The target is an ASCH domain-containing protein from a Chloroflexota bacterium.

Target sequence: MTSVTEGSMEKLVLAITAEHADALLDGTRAADHRTSPPAHLPAKAYLAVVGTGTVVGECVLGERSGRTKAGWTLPVTKARRYKRPRPVADFGLQKIPRSFRYV

Starting antibody Fv, numbered sequentially along each chain: VH: QVQLQQSGAELVKPGASVKLSCTPSGFTDDNYSIQWVKQRPEQGLEWIGRIFQSDGSTKYDPKFQGKATITADTSSNTAYLQLSSLTSEDTAVYYCASQQRDVDEIILRVYWGQGTTVTVSS VL: DIEMTQSPSSLGVSVGEKVTMSCKSSQNLSDWNPYENPLAWYQQKPGQSPKLLIYWGSRRSSGVPDRFTGTGSGTDFTLTISSVKAEDLAVYYCQQSYSTVRTFGAGTKLELK

Co-folded model of the target and the binder:
Amino acid sequence: MTSVTEGSMEKLVLAITAEHADALLDGTRAADHRTSPPAHLPAKAYLAVVGTGTVVGECVLGERSGRTKAGWTLPVTKARRYKRPRPVADFGLQKIPRSFRYV
Amino acid sequence: QVQLQQSGAELVKPGASVKLSCTPSGFTDDNYSIQWVKQRPEQGLEWIGRIFQSDGSTKYDPKFQGKATITADTSSNTAYLQLSSLTSEDTAVYYCASQQRDVDEIILRVYWGQGTTVTVSS
Amino acid sequence: DIEMTQSPSSLGVSVGEKVTMSCKSSQNLSDWNPYENPLAWYQQKPGQSPKLLIYWGSRRSSGVPDRFTGTGSGTDFTLTISSVKAEDLAVYYCQQSYSTVRTFGAGTKLELK
């Protein structure tokens, strides 16, 4: 399924390290890897940096495209870094989730 | 069509400072980084640091802490590398390079400027 | 910093020969994903700016001929040129981007015999 519009797409907050967020946002890495991936993909993902309480950018997580020892491969598209980090509360959460949370 | 135009060659004296510029064109947004790389005569490439154009955040190789300062001007889109307390060890070509992931495809785009020669001599 | 060790430092070859060169990192660059290593190869011809050849360990940049192949994972990476052309005379650098502080290897200079 390749025609899901962004307006109908599920949205989630994705817990991520600062280093991993930088890598996804600047193209150093093409994909996110998770052992327990979100059930409803593709999804809009807000990149929440663990330990900071902030969201630094956003992207689209795609359907699972493969499996490795590090977990399922989730392709990333439409990555964008925000001009300023935004508090996770702007996205309806009190704190950054353990892995991800639909919002 | 992305191009990175770097400022002209610099001939400077020891102890001075110099500010090099890197002006990108052909980008449709500011979701990219500008990286700075040093190359001494007949030597390899040394990564200095980078700036994200979108939020101005920087990272440096520790060996350039206190030597290099990377900034950007959002009104002109120009990135800068300032080198302080110049010595003969700073004589080099300095490159800027952009890095951006494609909006729709899973590919990486990297473009290099032509380089700026800095010569530190008495 | 992550150290990147390239070998050999220089290599003499004839047109048409196969060339391999090595890049070893001081720490593992893989996230158990051999297809997405944060390892790039750059080509720099005399008097020119570097040019990206390979990114993510094995993906060719646009316009790079298929005679250039990047392989490897973990700490050991290889650039292969299957049939060298005269235009391939250059210094080849690997670069890791696993860390936010990037590092280059010292380079492998490719020369014609």
């Amino acid at each position: 399924m390749t025609s899901v519009t962004e307006g109908s797409m599920e949205k989630l907050v994705l817990a991520i390290t600062a280093e991993h967020a930088d890598a996804l946002l600047d193209g150093t890495r093409a994909a996110d890897h998770r052992t327990s991936p979100p059930a409803h993909l593709p999804a809009k993902a807000y990149l929440a940096v663990v330990g900071t309480g902030t969201v630094v950018g956003e992207c689209v997580l795609g359907e699972r495209s493969g499996r490795t020892k590090a977990g399922w491969t989730l392709p990333v598209t439409k990555a964008r870094r925000y001009k300023r980090p935004r508090p996770v509360a702007d996205f309806g959460l009190q704190k950054i989730p353990r892995s991800f949370r639909y919002v | 069509q992305v191009q990175l135009q770097q400022s002209g060659a610099e001939l400077v004296k020891p102890g001075a400072s110099v500010k090099l510029s890197c002006t990108p064109s052909g980008f449709t947004d500011d979701n990219y980084s500008i990286q700075w790389v040093k190359q001494r005569p007949e030597q390899g490439l040394e990564w200095i640091g980078r700036i994200f154009q979108s939020d101005g955040s920087t990272k440096y190789d520790p060996k350039f802490q206190g030597k290099a300062t990377i900034t950007a001007d959002t009104s002109s889109n120009t990135a800068y590398l300032q080198l302080s307390s110049l010595t003969s060890e700073d004589t080099a070509v300095y490159y800027c390079a952009s890095q951006q992931r494609d909006v729709d495809e899973i590919i990486l785009r990297v473009y290099w400027g032509q380089g700026t020669t800095v010569t530190v001599s008495s | 910093d992550i150290e990147m060790t390239q070998s050999p430092s220089s290599l003499g070859v004839s047109v048409g020969e196969k060339v391999t060169m090595s890049c070893k990192s001081s720490q593992n660059l893989s996230d158990w994903n051999p297809y997405e290593n944060p390892l790039a190869w750059y080509q720099q011809k005399p008097g020119q700016s570097p040019k990206l050849l390979i990114y993510w360990g094995s993906r060719r940049s646009s316009g790079v001929p298929d005679r250039f192949t990047g392989t490897g994972s973990g700490t050991d990476f290889t650039l292969t040129i299957s049939s060298v052309k005269a235009e391939d005379l250059a210094v080849y650098y690997c670069q890791q981007s696993y860390s936010t502080v990037r590092t280059f290897g010292a380079g492998t200079k490719l020369e014609l015999k």

All structures and binding changes here are computed predictions, not measurements.

## Trial 1: VL P38L

VL P38L is predicted to make binding stronger. In CDR-L1, both proline and leucine pack against R29, in a target loop. Leucine may fit the aliphatic part of that arginine better, though the contacts show no clear gain. VL W56 loses its packing on target R29, VL T100 its packing on target E19, and VL R102 its salt bridge to target D26. This variant becomes the template.

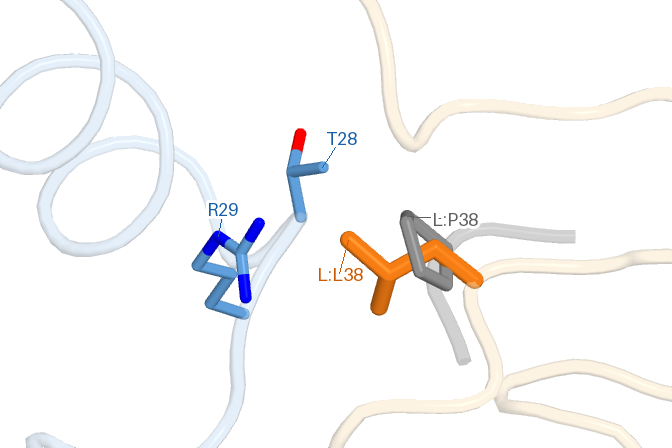
VL P38L beside target T28 and R29, with the old side chain in gray, the new one in orange and target residues in blue. Here and below, any dashes link polar atoms that lie close in one sampled model; some don't hold up in repeat predictions, and the text doesn't count them.

## Trial 2: VH R101F

The predicted verdict on VH R101F is a severely impaired binder. This CDR-H3 arginine hydrogen bonds to the target backbone at L24, R29 and V76 while packing on G27 and V76. Phenylalanine packs on target G27 and A30 but has no side-chain donors, which probably explains the damage. Nearby VH V103 and D104 also lose their hold on target K78. The template stays.

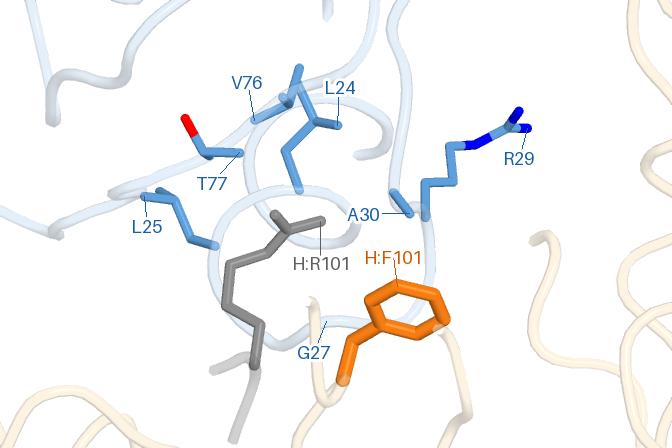
VH R101F among target L24, G27, R29, A30 and V76.

## Trial 3: VH R101I

Predicted affinity after VH R101I turns out far lower. The model cannot place this complex reliably, so there are no new contacts to interpret. Isoleucine is short, branched and nonpolar, and presumably cannot replace the arginine's reach or its bonds to the target backbone. Arginine is kept.

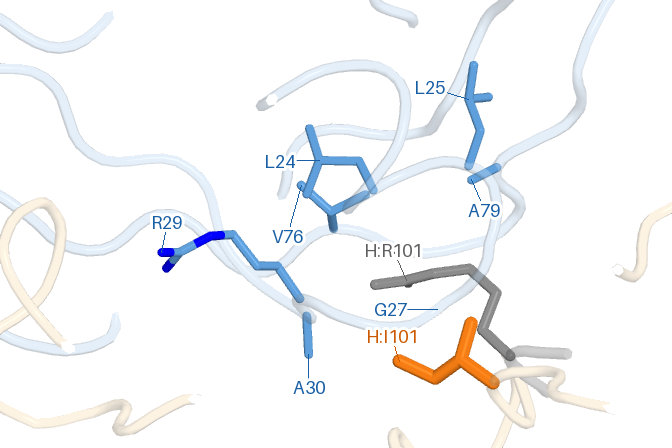
VH R101I with target L24, G27, R29, V76 and A79.

## Trial 4: VL W56S

With VL W56S, the binder is expected to bind about as well as the template. The CDR-L2 tryptophan hydrogen bonds to the backbone of target G27 and T28 and packs on A30, whereas serine makes no lasting contact. VH R101 also loses backbone bonds. New hydrogen bonds from VH N31 to target A79 and VH S57 to target R81 may compensate, but the contacts do not readily explain this tolerance. The template is unchanged.

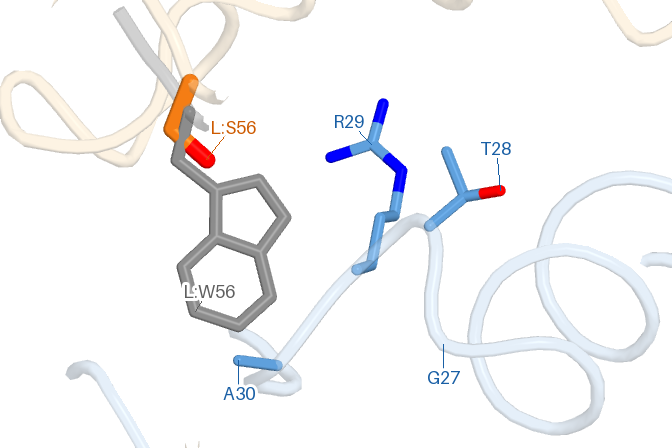
VL W56S next to target G27, T28, R29 and A30.

## Trial 5: VH F52H/Q99R

For predicted binding, VH F52H/Q99R is very harmful. In CDR-H2, phenylalanine packs on target D22, D26 and R81; histidine keeps the D26 and R81 packing and hydrogen bonds to D22 and R81. In CDR-H3, glutamine bonds to target T28 and the D26 backbone, while arginine only grazes that stretch. VH D55 also loses its salt bridge to target R81. Losing the glutamine's bonds is a plausible cause, but neither substitution is isolated, and both are dropped.

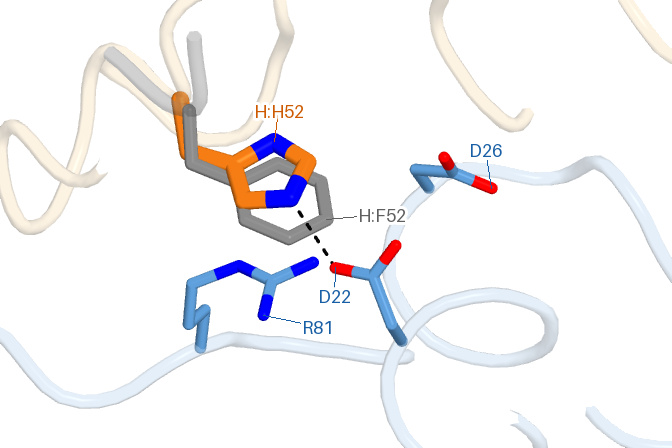
VH F52H, one of the pair, with target D22, D26 and R81.

## Trial 6: VH S57G with VL Y98W

When VH S57G and VL Y98W are modeled together, the complex is destabilized. The CDR-H2 serine only brushes target R81, and glycine has no regular contact. In CDR-L3, tyrosine and tryptophan both just skim target R29. Elsewhere, VH D55 stops packing on target K83 and VL E36 on target R29. The cost may be indirect, through loop flexibility or crowding, and cannot be assigned to either change. Neither is kept.

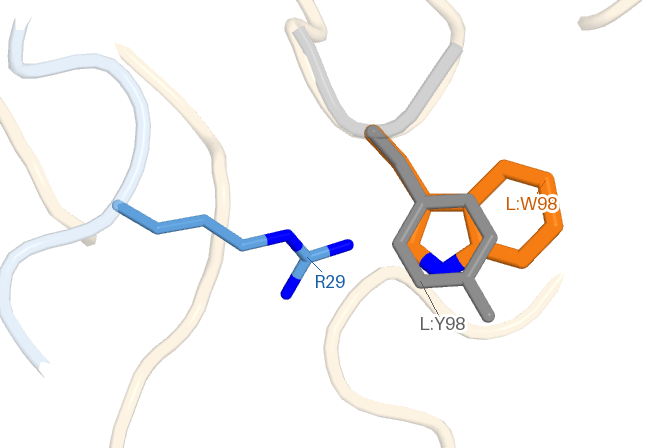
VL Y98W, one of the pair, near target R29.

## Trial 7: VL Y98L/R102N

VL Y98L/R102N makes predicted binding weaker. Both positions are in CDR-L3. Leucine, like the tyrosine, stays at the fringe of target R29, and it also grazes E19. The arginine hydrogen bonds to target T28, a contact the shorter asparagine does not make. That loss could account for the result, although both pairs that replace VL Y98 fare worse, so the tyrosine may matter too. The template stands.

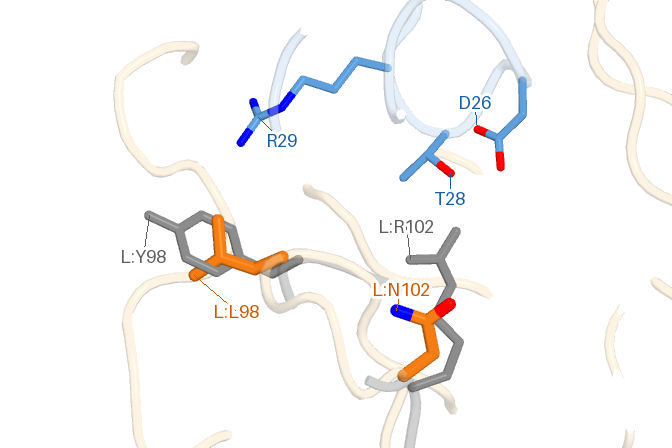
VL Y98L/R102N with target D26, T28 and R29.

## Trial 8: VL N33R

The VL N33R variant comes out as a roughly equivalent binder in the model. The CDR-L1 asparagine hydrogen bonds to target strand residues H33 and T73, and packs on H33 and T68. Arginine keeps only the H33 packing and brings its positive charge near target R29. That looks unfavorable, so the neutral result suggests that this position contributes little. The substitution is not adopted.

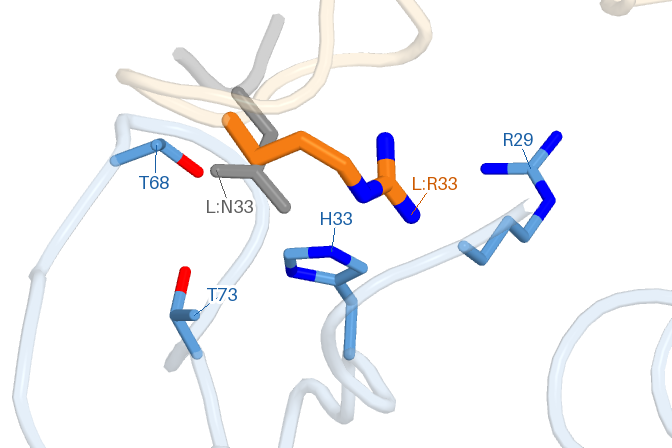
VL N33R among target R29, H33, T68 and T73.

## Trial 9: VH D55Y

Computed affinity following VH D55Y is essentially unchanged. The CDR-H2 aspartate forms a salt bridge with target R81 and packs on R81 and K83. Tyrosine instead packs on and hydrogen bonds to both target D22 and R81, while VH Q99 loses its bond to the target D26 backbone. The ring and hydroxyl appear to make up for the lost charge pair without improving on it. Aspartate stays.

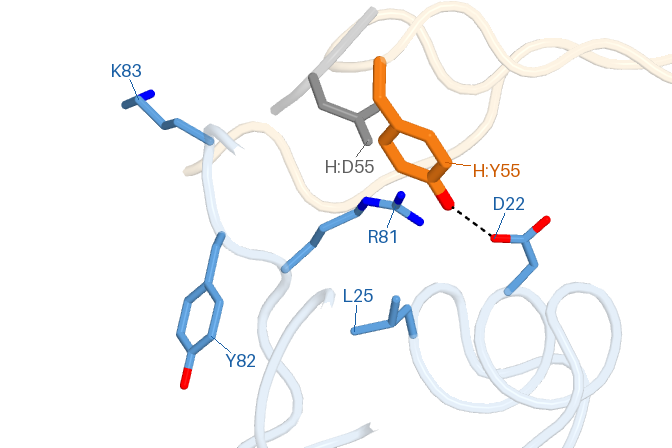
VH D55Y with target D22, R81 and K83.

## Trial 10: VH V103Y with VL S99T

VH V103Y with VL S99T is predicted to make the Fv bind better. In CDR-H3, tyrosine preserves the valine's backbone-to-backbone hydrogen bond with target loop residue K78 and adds packing against that lysine. VH R101 also picks up packing on target A79. In CDR-L3, neither serine nor threonine consistently touches the target. The gain could come from the new packing or from loop shape, and the pair does not separate the two changes. Both enter the template.

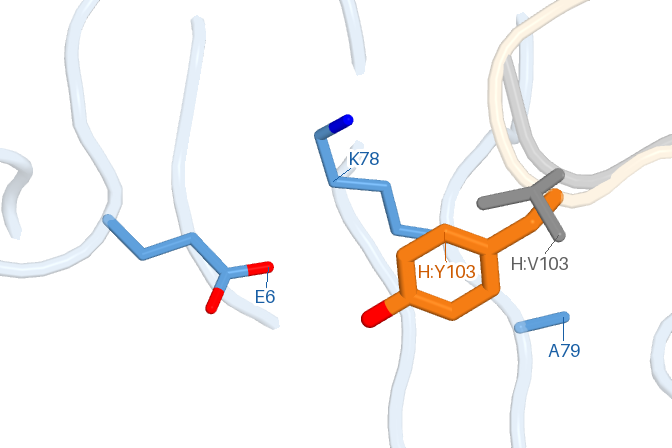
VH V103Y, one of the pair, with target E6, K78 and A79.

## Trial 11: VL S97R

For modeled binding, VL S97R is inconsequential. This CDR-L3 position makes only glancing contact with target T28 as either serine or arginine, so the added length and charge apparently find no partner. VH N31 and Q99 gain hydrogen bonds to the target while VL W56 loses one. The template keeps serine.

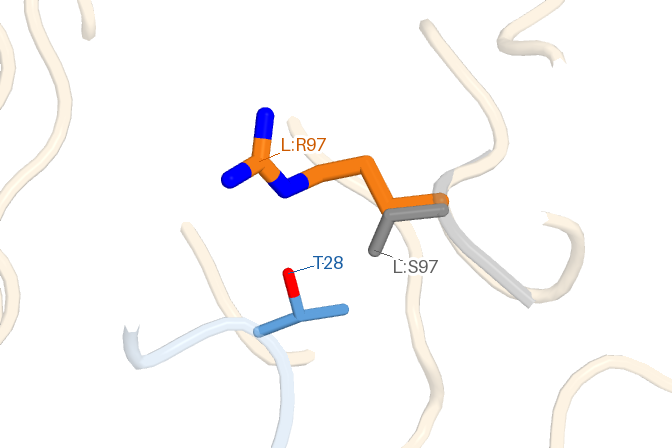
VL S97R near target T28.

## Trial 12: VH F52E

Modeling VH F52E leaves the complex about as stable as before. Glutamate gives up the ring's packing on target helix residues D22 and D26, keeps the packing on R81 and adds a salt bridge to it. It also sits close to the negative D26, so attraction and repulsion may cancel. An aromatic ring is apparently optional here, which points suspicion in trial 5 toward VH Q99R without settling it. Phenylalanine is retained.

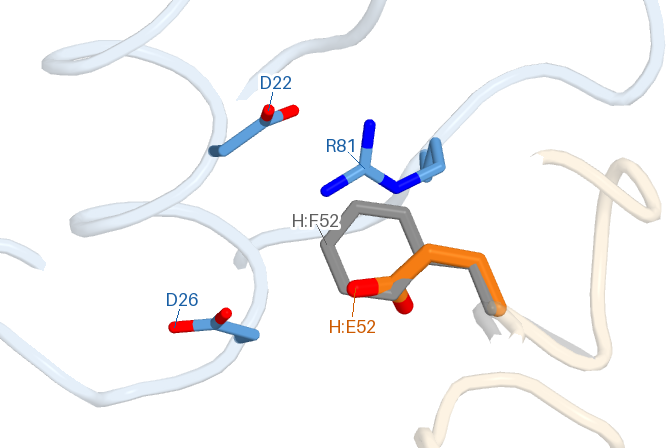
VH F52E with target D22, D26 and R81.

## Trial 13: VH Y103S

VH Y103S makes no real difference to predicted binding. Serine loses the packing on target K78 but keeps the backbone hydrogen bond, which needs no particular side chain. This argues against crediting the tyrosine's packing alone for trial 10. Removing the β-branched valine or adding VL S99T may have mattered instead. Tyrosine remains in the template.

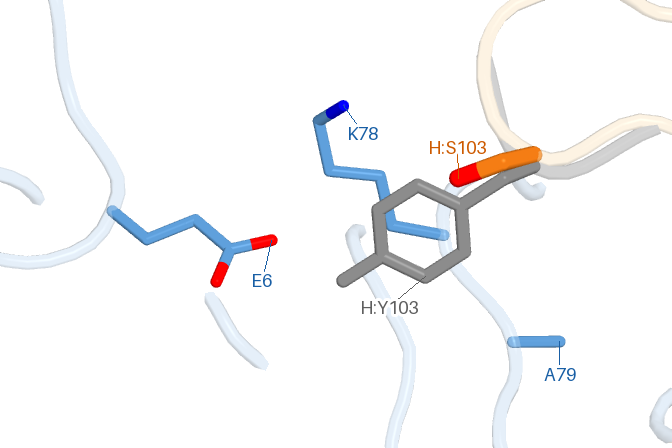
VH Y103S with target E6, K78 and A79.

## Trial 14: VH I106P

The model's verdict on VH I106P is an equivalent binder. The CDR-H3 isoleucine packs on target strand residue T77, whereas proline has no persistent contact. That packing therefore seems dispensable, and the loop appears to accommodate a compact, rigid residue. The template does not change.

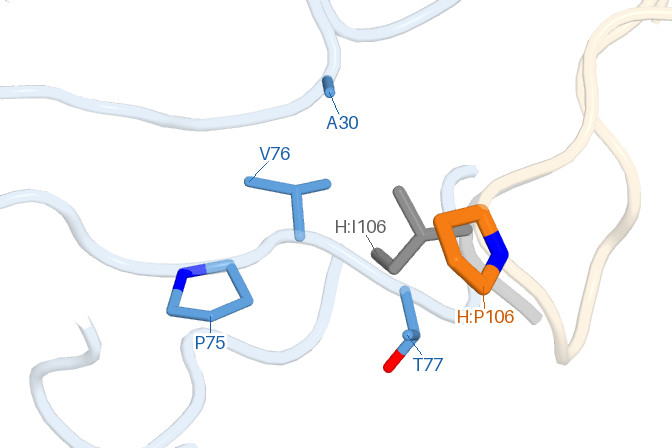
VH I106P near target A30, P75, V76 and T77.

## Trial 15: VL P34I

Predicted affinity with VL P34I turns out much the same. The CDR-L1 proline packs on target loop residue T68, which isoleucine hardly reaches. Meanwhile VL W32 gains packing on target T35, and VH Q99 a hydrogen bond to target D26. As at neighboring VL N33, this part of the loop seems free to trade contacts. Proline stays.

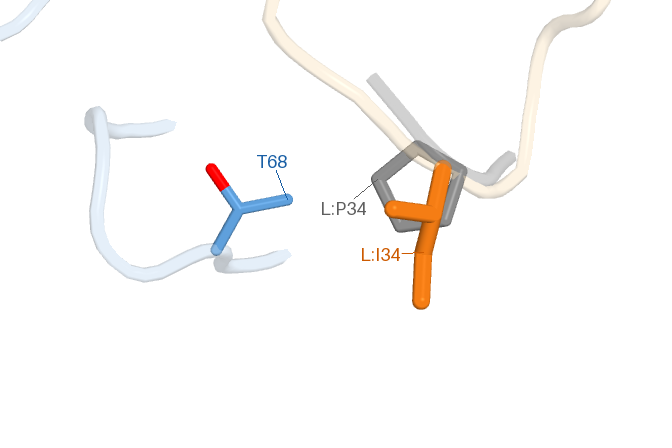
VL P34I beside target T68.

## Trial 16: VH R101W

VH R101W is expected to make the Fv bind worse. In the current template, arginine bonds to the target backbone at L24, R29, A30 and V76 and packs on G27, V76 and A79. Tryptophan only packs on target A30, and VH Y103 and D104 lose their links to target K78. Its single ring NH seems a poor substitute for a guanidinium group, which can donate hydrogen bonds in several directions. Arginine is kept.

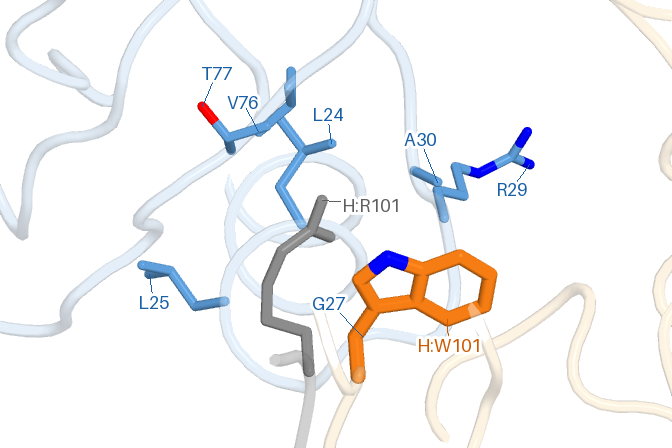
VH R101W among target L24, G27, R29, A30 and V76.

## Trial 17: VH I106Y

VH I106Y is detrimental to predicted binding. Tyrosine scarcely contacts target T77, where isoleucine packs, and VH R101 loses its backbone bonds to target L24, R29 and V76. Since proline is tolerated without the T77 contact, the likelier problem is a bulky ring disturbing CDR-H3. VH R101 loses the same bonds in trial 4 without a penalty, however, so that loss is not a full explanation. The substitution is dropped.

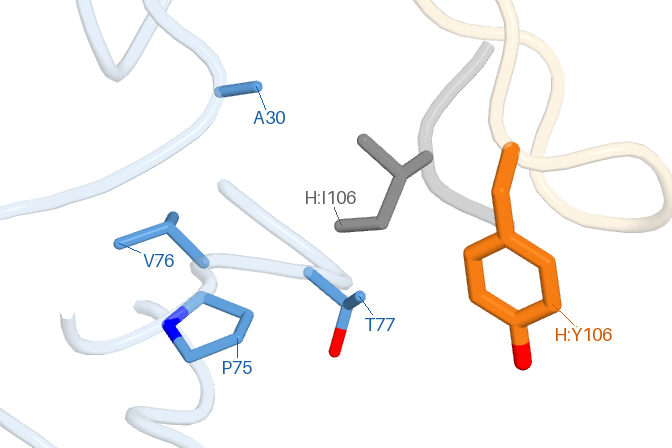
VH I106Y near target A30, P75, V76 and T77.

## Trial 18: VH S54T

When VH S54T is modeled, the complex is stabilized. The CDR-H2 serine lies just at the edge of target R81 and K83, while threonine packs on both. Its extra methyl probably fills space against their aliphatic stems while preserving the hydroxyl. VH N31 also trades packing on target R80 for a hydrogen bond to the A79 backbone. This substitution is carried forward.

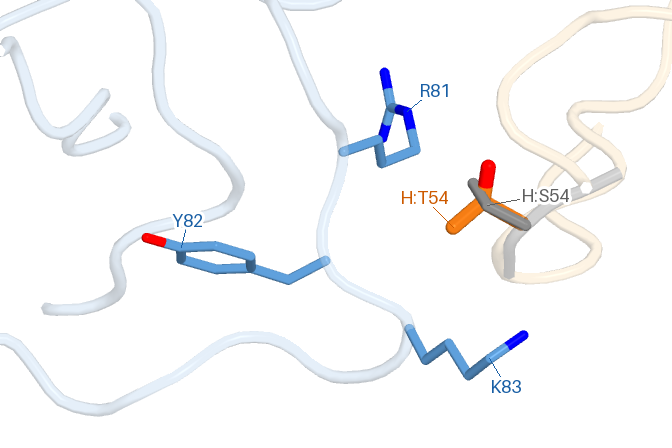
VH S54T with target R81, Y82 and K83.

## The final design and what the target wants

The best design carries VH S54T/V103Y and VL P38L/S99T. It is predicted to bind far better than the starting Fv, with a confidently modeled interface.

Final sequences: VH: QVQLQQSGAELVKPGASVKLSCTPSGFTDDNYSIQWVKQRPEQGLEWIGRIFQTDGSTKYDPKFQGKATITADTSSNTAYLQLSSLTSEDTAVYYCASQQRDYDEIILRVYWGQGTTVTVSS VL: DIEMTQSPSSLGVSVGEKVTMSCKSSQNLSDWNPYENLLAWYQQKPGQSPKLLIYWGSRRSSGVPDRFTGTGSGTDFTLTISSVKAEDLAVYYCQQSYTTVRTFGAGTKLELK

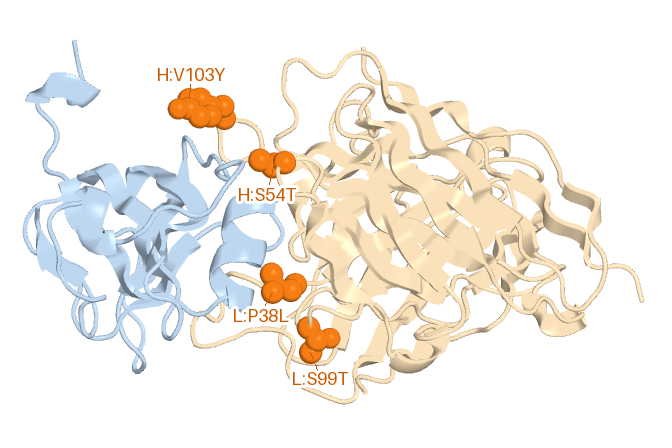
The final complex, with the target in pale blue, the binder in pale orange and the side chains that differ from the start as orange spheres.

Above all, the predictions favor arginine at VH 101, donating hydrogen bonds to the target backbone at L24, R29, A30 and V76. They also support keeping polar partners for the target's D26–T28 stretch, namely VH Q99 and VL R102, though these are only replaced in pairs.

Around that core, the models favor modest additions of packing against the target's basic residues: leucine at VL 38 on R29, and threonine at VH 54 on R81 and K83. VH 103 holds target K78 through its backbone, with either tyrosine or serine. The final model also pairs VH D30, VH D104 and VL D31 with target K83, K78 and R29, and VH R50 with target D22, but no trial substitutes these binder residues.

VH F52 and D55 and VL N33, P34, W56 and S97 each tolerate a replacement without a predicted gain. The changes to avoid are hydrophobic or aromatic residues at VH 101, a bulky ring at VH 106 and, less certainly, replacement of VH Q99, VH S57, VL Y98 or VL R102.